User: What surface does this antibody Fv cover on its target, a bacterial DUF2007 domain-containing protein?

Target: MKELFRSNDPVRMSAATSLLEAEGIVTFQMDQHMSVLEGSIGVLPARLMVADRDEFAARAILRDTGLDD

Starting design: VH: QVQLQQSGPELVKPGASVKMSCKASGYTFEYYAMGWVKQRTGQGLEWIGEIETQSGRTYYNEKFKDKATLTADKSSNTAYMQLSSLTSEDSAVYFCARLDISRGRPLDYWGQGTTVTVSS VL: DIELTQSPASLSASVGETVTITCRASGNINNRLAWYQQKQGKSPQLLVYKASNLKDGVPSRFSGSGSGTQYSLKINSLQPEDFGSYYCQHGKLYSPITFGGGTKLEIK

Structure prediction before any mutation:
């Protein structure tokens, strides 16, 4: 598994996931956790993950659309 | 000003090997795969395979997996193809071409071709 | 593996005519279809990617269309510099790239 990026922006996460899956790349989001013990609205950033074989293609697609930060 | 500059023509004997180069400039080499295409005189285009230049991972057309070996050197922005156990069937022009995975895997820029002639 | 069936194999047309070349894929390629022009003795040049997008610098008389397994390249108002060979190519992820058999376009 390879991490493409981390974000707590749900719009970016959804856009990237939709784009990659439209190209036939399966994605995984990991570490989606709300820290209620910290008493804040902040969340730990989720990691957008792909299989090792998909990393090259996924990064290329995200760069082309500007979602790779 | 993307450019792919291929090595010069090769005249070789049957049974030998040849290694050709494809030097890239004008873009970030590791962002694109490099593809290789064979064309015999008067014939169509035949896919050999590709290399992900960042990882070195290769994908071959099954027909060529025992014939061609693809490598890449990120420090020199150069992709290589070695052809082994040459026969007259290997006489052809060989192109390298940049593969743009983000846009449906077209070959958007091509080298000028390397002519290989296998003679007895 | 995806096989591409390109037709016609050869085509003769006059300057100013409109011609259409077709490419059929043996399976769905998700619009990952490219078209190339190759003039005799030269490297192929990309015309169209993702079925319908013209590469920068390609004249607007060229157009690509299609979806699923059926694709076409259309050349409006044929010019003398358009003669040569044309190839389709699929780019389906995790499938070996293949080319169509080619169409030789001869200008009268």
């Amino acid at each position: 598994m390879k991490e493409l990026f981390r974000s707590n922006d749900p719009v970016r996460m959804s856009a990237a996931t939709s784009l990659l899956e439209a190209e036939g790349i399966v994605t995984f989001q990991m570490d989606q956790h709300m820290s209620v013990l910290e008493g804040s609205i902040g969340v730990l950033p989720a990691r957008l993950m792909v299989a090792d074989r998909d990393e090259f293609a996924a990064r290329a697609i995200l760069r082309d659309t500007g979602l790779d930060d | 000003q993307v450019q792919l500059q291929q090595s010069g023509p090769e005249l070789v004997k049957p049974g030998a090997s040849v290694k050709m180069s494809c030097k890239a400039s004008g873009y970030t080499f590791e962002y694109y795969a490099m593809g290789w295409v064979k064309q015999r005189t008067g014939q169509g285009l035949e896919w050999i395979g590709e290399i992900e230049t960042q990882s070195g991972r290769t994908y071959y057309n099954e027909k060529f997996k025992d014939k061609a070996t693809l490598t890449a050197d990120k420090s020199s922005n150069t992709a290589y193809m070695q052809l082994s156990s040459l026969t007259s069937e290997d006489s052809a022009v060989y192109f390298c071409a940049r593969l743009d995975i983000s846009r449906g895997r077209p070959l958007d820029y091509w080298g000028q071709g390397t002519t290989v002639t296998v003679s007895s | 593996d995806i096989e591409l069936t390109q037709s016609p194999a050869s085509l003769s047309a006059s300057v100013g005519e409109t011609v259409t070349i077709t490419c059929r894929a043996s399976g769905n390629i998700n619009n990952r279809l490219a078209w190339y022009q190759q003039k005799q003795g030269k490297s192929p040049q990309l015309l169209v990617y993702k079925a319908s997008n013209l590469k920068d610098g390609v004249p607007s008389r060229f157009s690509g269309s299609g979806s699923g397994t059926q694709y076409s390249l259309k050349i409006n108002s044929l010019q003398p510099e358009d003669f040569g060979s044309y190839y389709c190519q699929h780019g389906k992820l995790y499938s070996p790239i293949t080319f169509g058999g080619g169409t030789k376009l001869e200008i009268k």

Advisor: It covers a mostly helical patch, spanning target A22 to I25 and R53 to D64. The heavy chain lies against target F56, A57, A60, R63 and D64, while the light chain meets target A22, E23, I25, R53 and D54. Numbering is sequential along each chain.

All structures and binding outcomes here are computed from modelled interfaces, not measured. Each mutant is built on and compared with the reference, the best design so far.

User: How would you classify heavy-chain Y31E with light-chain Y94L: affinity-enhancing, affinity-reducing or neutral?

Advisor: Affinity-reducing, by prediction, so the starting design remains the reference. There, heavy-chain Y31 rests against target R63, and light-chain Y94 lies against target R53 while hydrogen-bonding to D54. The mutant has no reliable bound structure, so the cost of losing these rings is only an inference.

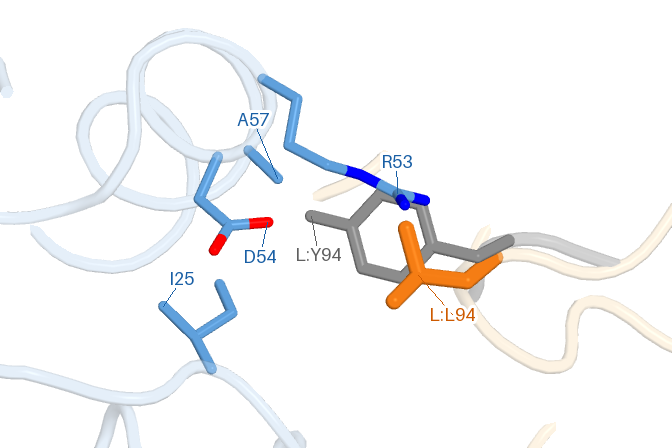
Light-chain Y94L is overlaid on the reference pose, with the old side chain gray, the new one orange, and target I25, R53, D54 and A57 blue. Only one of the repeated predictions is pictured each time, with dashes for its possible hydrogen bonds; the discussion ignores those that don't recur across predictions.

User: Tell me what heavy-chain S102A with light-chain P96T does to affinity.

Advisor: It raises predicted affinity, and both edits enter the reference. Heavy-chain A102 keeps serine's contacts with target A60 and D64 and adds I61, while heavy-chain R103 gains packing against D64. A methyl group may suit this partly nonpolar spot better than a hydroxyl. Light-chain position 96 makes no lasting contact either way, though it could contribute indirectly.

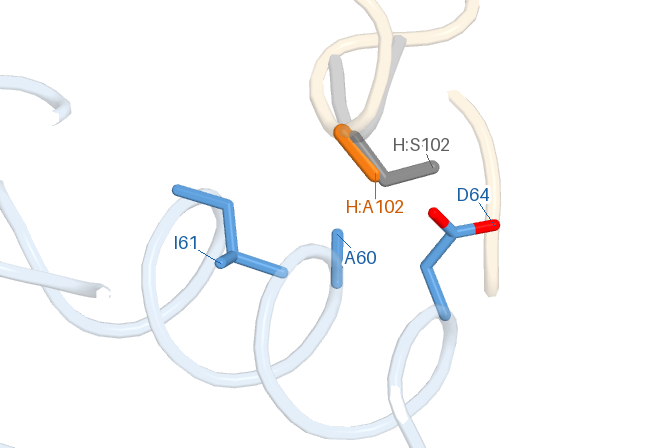
Heavy-chain S102A is shown beside target A60, I61 and D64.

User: Would heavy-chain E52Y with light-chain Y94E tighten or loosen the grip?

Advisor: Loosen it greatly, the prediction says, so neither is kept. In the reference, heavy-chain E52 leans on target F56 and light-chain Y94 hydrogen-bonds to target D54. A glutamate might repel that aspartate, but the mutant cannot be placed dependably.

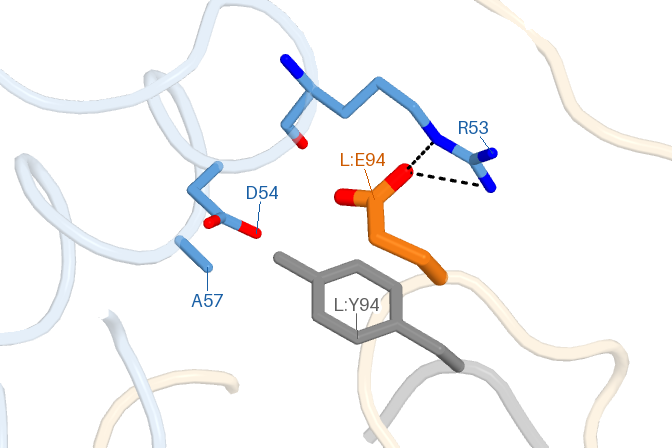
Light-chain Y94E appears with target R53, D54 and A57.

User: Classify heavy-chain Y32K/R103K.

Advisor: Predicted neutral, so the reference stands. Heavy-chain position 32 only grazes target F56 either way. Heavy-chain K103 loses arginine's packing against target D64 but keeps the salt bridge, suggesting that positive charge matters more here than exact shape.

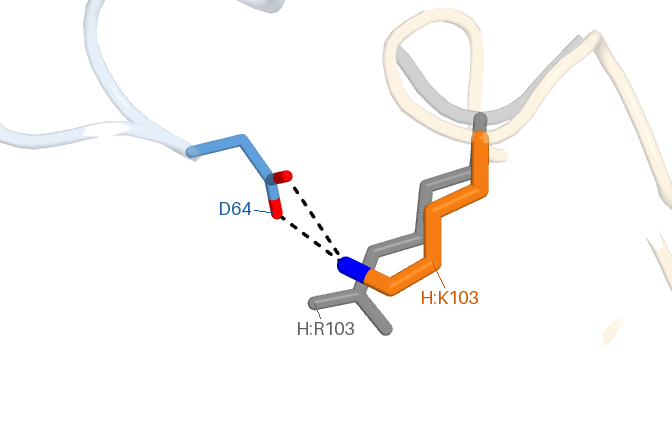
Heavy-chain R103K is shown with target D64.

User: What does heavy-chain Y31D with light-chain K92A do to affinity?

Advisor: It leaves computed affinity about unchanged, and neither is adopted. Heavy-chain D31 retains tyrosine's packing and backbone hydrogen bond with target R63 and adds a salt bridge. Light-chain position 92 has no stable contact before or after. The new charge pair may only repay the cost of shedding water.

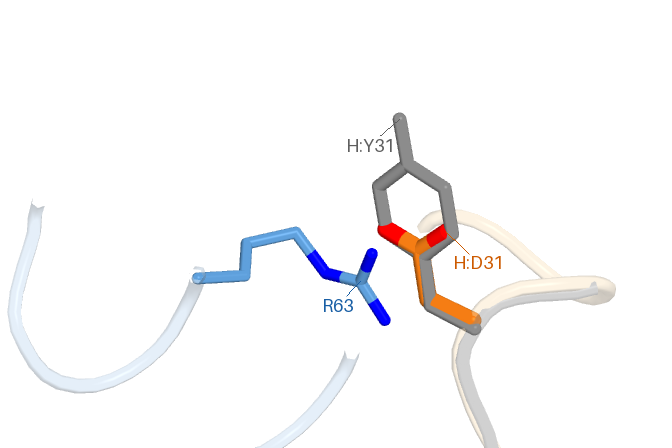
Heavy-chain Y31D appears beside target R63.

User: Would heavy-chain A33R/A102Y tighten or loosen the grip?

Advisor: Loosen it sharply, by prediction, so both alanines stay. Heavy-chain A33 skims target F56, and heavy-chain A102 fits against target A60, I61 and D64. Much larger side chains could crowd the helix, though no trustworthy pose confirms this.

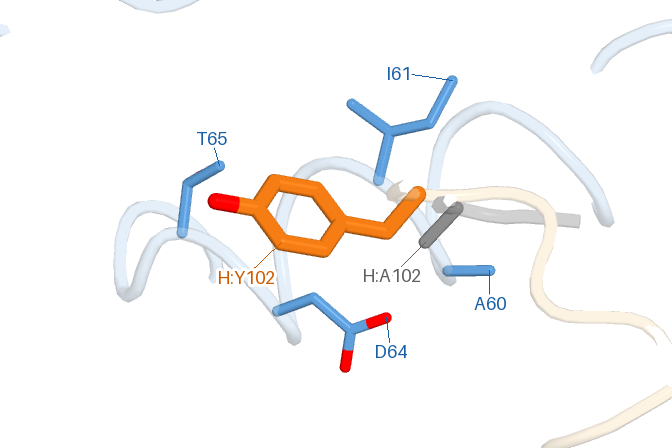
Heavy-chain A102Y is drawn with target A60, I61, D64 and T65.

User: How would you classify heavy-chain Q54E/S55N?

Advisor: Predicted affinity-enhancing, and it becomes the reference. Heavy-chain E54 lies against target F56 as glutamine does, and N55 brushes that ring, where serine has no steady contact. Light-chain L93 gains target A57, but heavy-chain A102 loses target A60 and I61, and light-chain R32 loses its hydrogen bond to the target E23 backbone. These mixed changes do not clearly explain the gain.

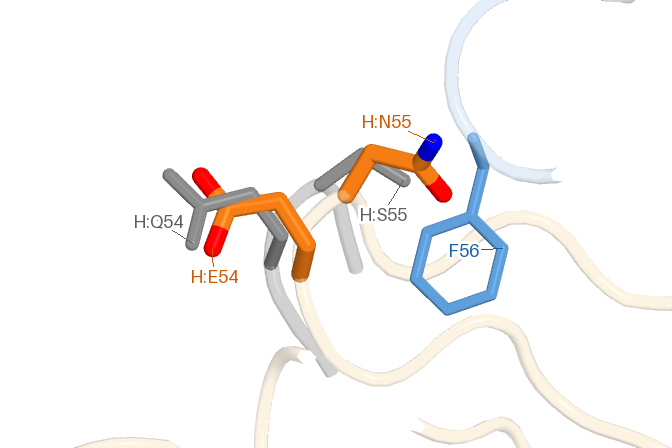
Heavy-chain Q54E/S55N is shown near target F56.

User: Tell me what heavy-chain Y31V/E52H/R103G with light-chain R32N does to affinity.

Advisor: It lowers predicted affinity greatly, and the reference holds. Heavy-chain V31 and H52 preserve contact with target R63 and F56, respectively. However, heavy-chain G103 gives up the salt bridge to target D64, and light-chain N32 the one to target E23. Leaving both acids without these partners probably outweighs a few new contacts elsewhere.

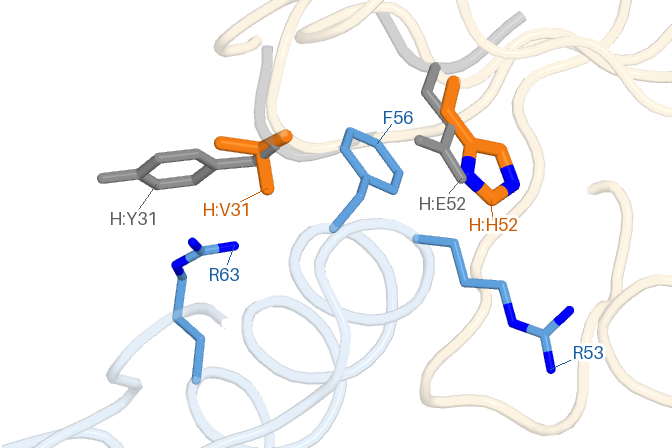
Heavy-chain Y31V/E52H appears with target R53, F56 and R63.

User: Does heavy-chain E52S with light-chain L93Y tighten or loosen the grip?

Advisor: It is expected to loosen it severely, so both are dropped. Serine offers target F56 less surface than heavy-chain E52 does, and tyrosine may be too bulky where light-chain L93 nestles against target I25 and A57. Both ideas are tentative, since the mutant's placement is uncertain.

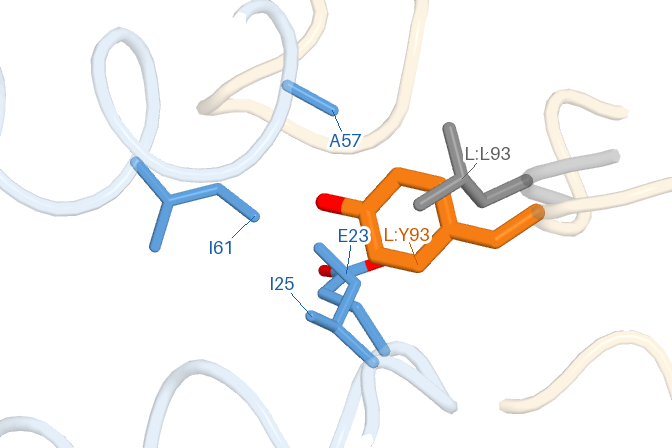
Light-chain L93Y is overlaid on the reference pose beside target E23, I25, A57 and I61.

User: Classify heavy-chain Y31D/A33F/R57K/I101E.

Advisor: Strongly affinity-reducing in the prediction, so nothing carries forward. Heavy-chain F33 presses more fully against target F56, but heavy-chain E52 and E54 lose that ring. Heavy-chain D31 only skims target R63, K57 lets go of target R53, and E101 keeps target F56 but loses A57. Putting a charge on isoleucine's nonpolar patch is one plausible cost.

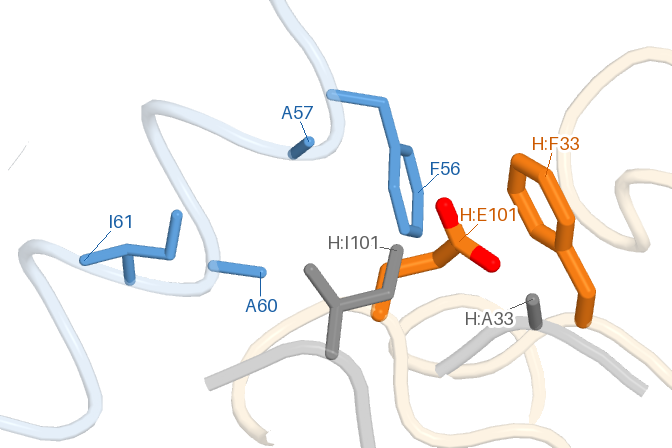
Heavy-chain A33F/I101E is drawn with target F56, A57, A60 and I61.

User: What does heavy-chain Y59D/A102S with light-chain L93I/Y94D do to affinity?

Advisor: It lowers modelled affinity, leaving the reference in place. Light-chain D94 gains a salt bridge to target R53 but replaces the hydrogen bond to target D54 with a close, probably repulsive, like charge. Light-chain I93 only grazes target I25 and A57, where leucine packs. Heavy-chain D59 loses a faint touch on target R53, while heavy-chain S102 still meets target D64.

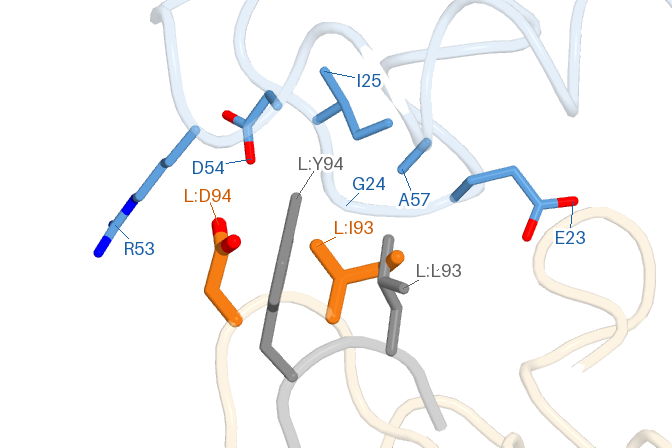
Light-chain L93I/Y94D appears with target E23, G24, I25, R53, D54 and A57.

User: Would heavy-chain E30F with light-chain R32Y tighten or loosen the grip?

Advisor: Likely neither, by prediction, so the reference stays. Light-chain Y32 exchanges the salt bridge to target E23 for a hydrogen bond and packing, which may be a fair trade. Heavy-chain position 30 just brushes target F56 in both designs.

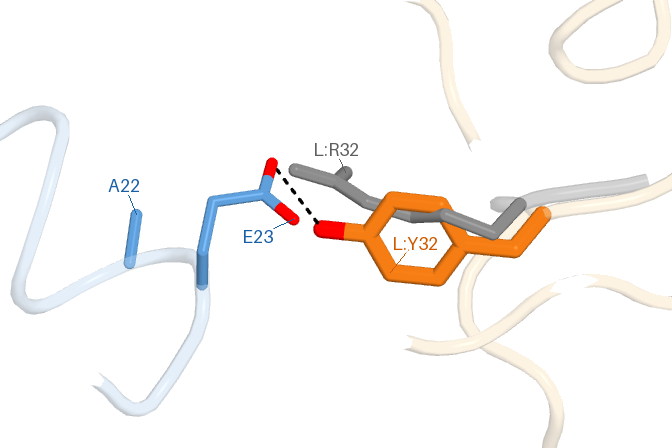
Light-chain R32Y is shown beside target A22 and E23.

User: Classify heavy-chain E30I/D100N with light-chain N30D/S95E.

Advisor: Affinity-enhancing as computed, and all four join the reference. The contacts do not explain why. Heavy-chain I30 still only skims target F56, light-chain D30 loses a hydrogen bond to the target A22 backbone, and the other two positions make no lasting contact before or after. Removing the charge of heavy-chain D100 might ease repulsion from target D64, but that is speculation.

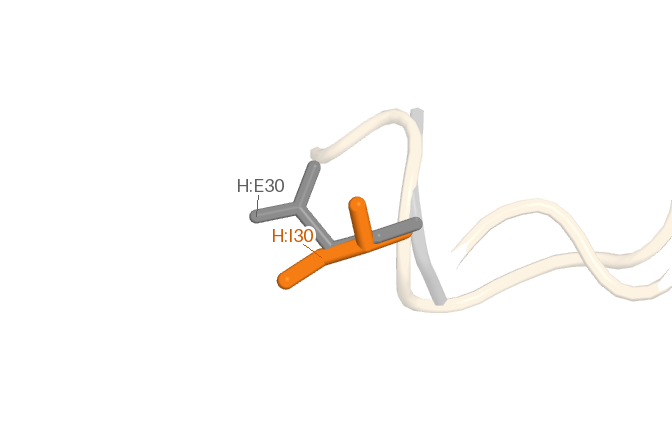
Heavy-chain E30I is shown with no target residue near enough to draw.

User: Tell me what heavy-chain E52W with light-chain L93I does to affinity.

Advisor: It lowers predicted affinity, so neither is retained. Heavy-chain W52 keeps target F56 and also reaches A57, while light-chain I93 shifts from target I25 and A57 to E23. Isoleucine branches closer to the backbone than leucine and may fit the nonpolar patch less well, though the tryptophan could share the blame.

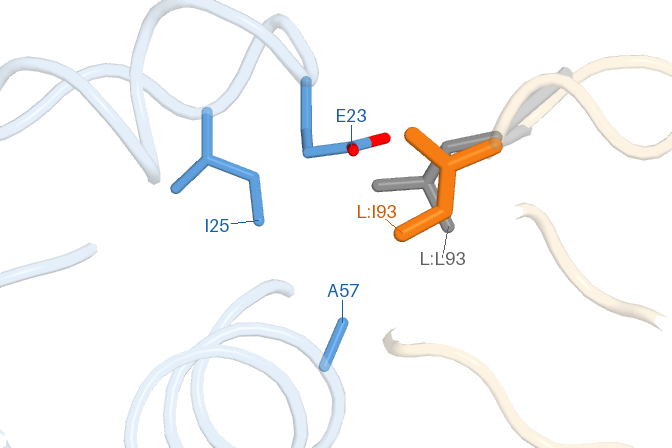
Light-chain L93I appears with target E23, I25 and A57.

User: Would heavy-chain R57K/I101W/A102R/R103Y tighten or loosen the grip?

Advisor: Loosen it greatly, as modelled, and the reference is unchanged. Heavy-chain W101 adds target I61, and heavy-chain R102 forms salt bridges to target E23 and D64. Yet heavy-chain K57 loses target R53, and Y103 trades target D64 for a backbone hydrogen bond with E23. Light-chain R32 loses its salt bridge, and light-chain L93 leaves target I25 and A57. The bulkier loop seems to win contacts by displacing established ones.

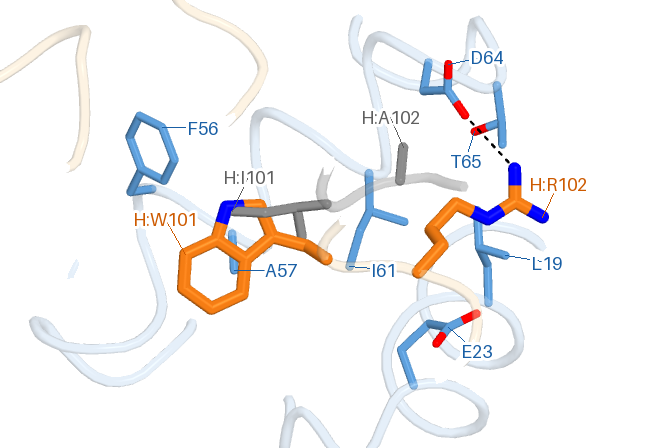
Heavy-chain I101W/A102R is drawn with target residues including E23, F56, A57, I61 and D64.

User: How would you classify heavy-chain E52W/E54W with light-chain L93M/Y94W?

Advisor: Predicted to be strongly affinity-reducing, so it is set aside. The heavy-chain edits replace two partners of target F56, and the light-chain edits replace partners of target I25, A57 and D54. Three tryptophans may overfill the interface, but no credible bound arrangement emerges to show it.

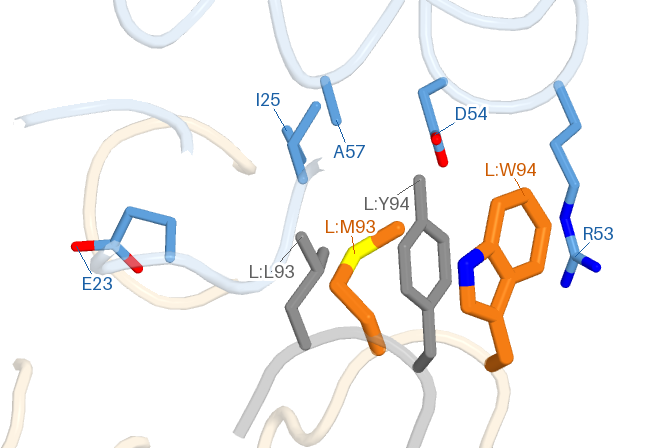
Light-chain L93M/Y94W appears with target E23, I25, R53, D54 and A57.

User: Which design comes out best overall?

Advisor: The one carrying heavy-chain E30I/Q54E/S55N/D100N/S102A and light-chain N30D/S95E/P96T. It is predicted to bind far better than the start, with a confidently modelled interface.

Final design: VH: QVQLQQSGPELVKPGASVKMSCKASGYTFIYYAMGWVKQRTGQGLEWIGEIETENGRTYYNEKFKDKATLTADKSSNTAYMQLSSLTSEDSAVYFCARLNIARGRPLDYWGQGTTVTVSS VL: DIELTQSPASLSASVGETVTITCRASGNIDNRLAWYQQKQGKSPQLLVYKASNLKDGVPSRFSGSGSGTQYSLKINSLQPEDFGSYYCQHGKLYETITFGGGTKLEIK

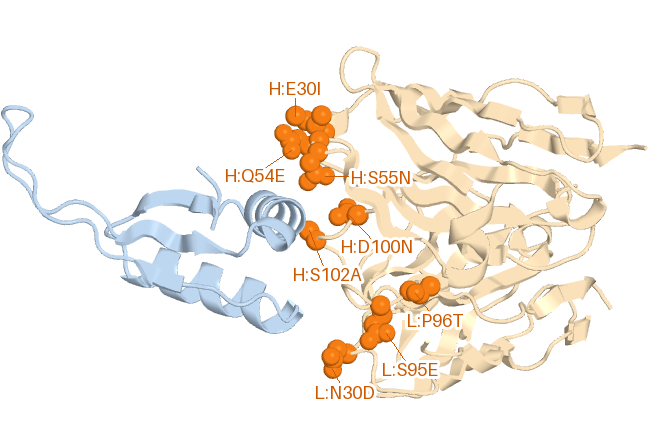
The whole final complex shows the target in pale blue, the binder in pale orange, and side chains that differ from the start as orange spheres.

User: What does this target want from a binder?

Advisor: The predictions favor close nonpolar packing flanked by partners for the target's acids, although every edit comes in combination, so individual preferences are inferred.

On the heavy chain, they favor hydrophobic I101 against target F56 and A57, a small A102, and a positive residue at 103, arginine or lysine, for target D64. Heavy-chain E52 and E54 lie against target F56, R57 meets target R53, and position 31 accepts tyrosine or aspartate beside target R63.

On the light chain, they favor leucine at 93 for target I25 and A57, tyrosine at 94 to hydrogen-bond with target D54, and arginine or tyrosine at 32 to engage target E23.

They disfavor bulk at heavy-chain 33 and 102, acids at heavy-chain 101 and light-chain 94, and stripping target E23 and D64 of their partners. Every mutant that alters heavy-chain E52, light-chain L93 or light-chain Y94 is predicted to bind less well, even when it adds contacts.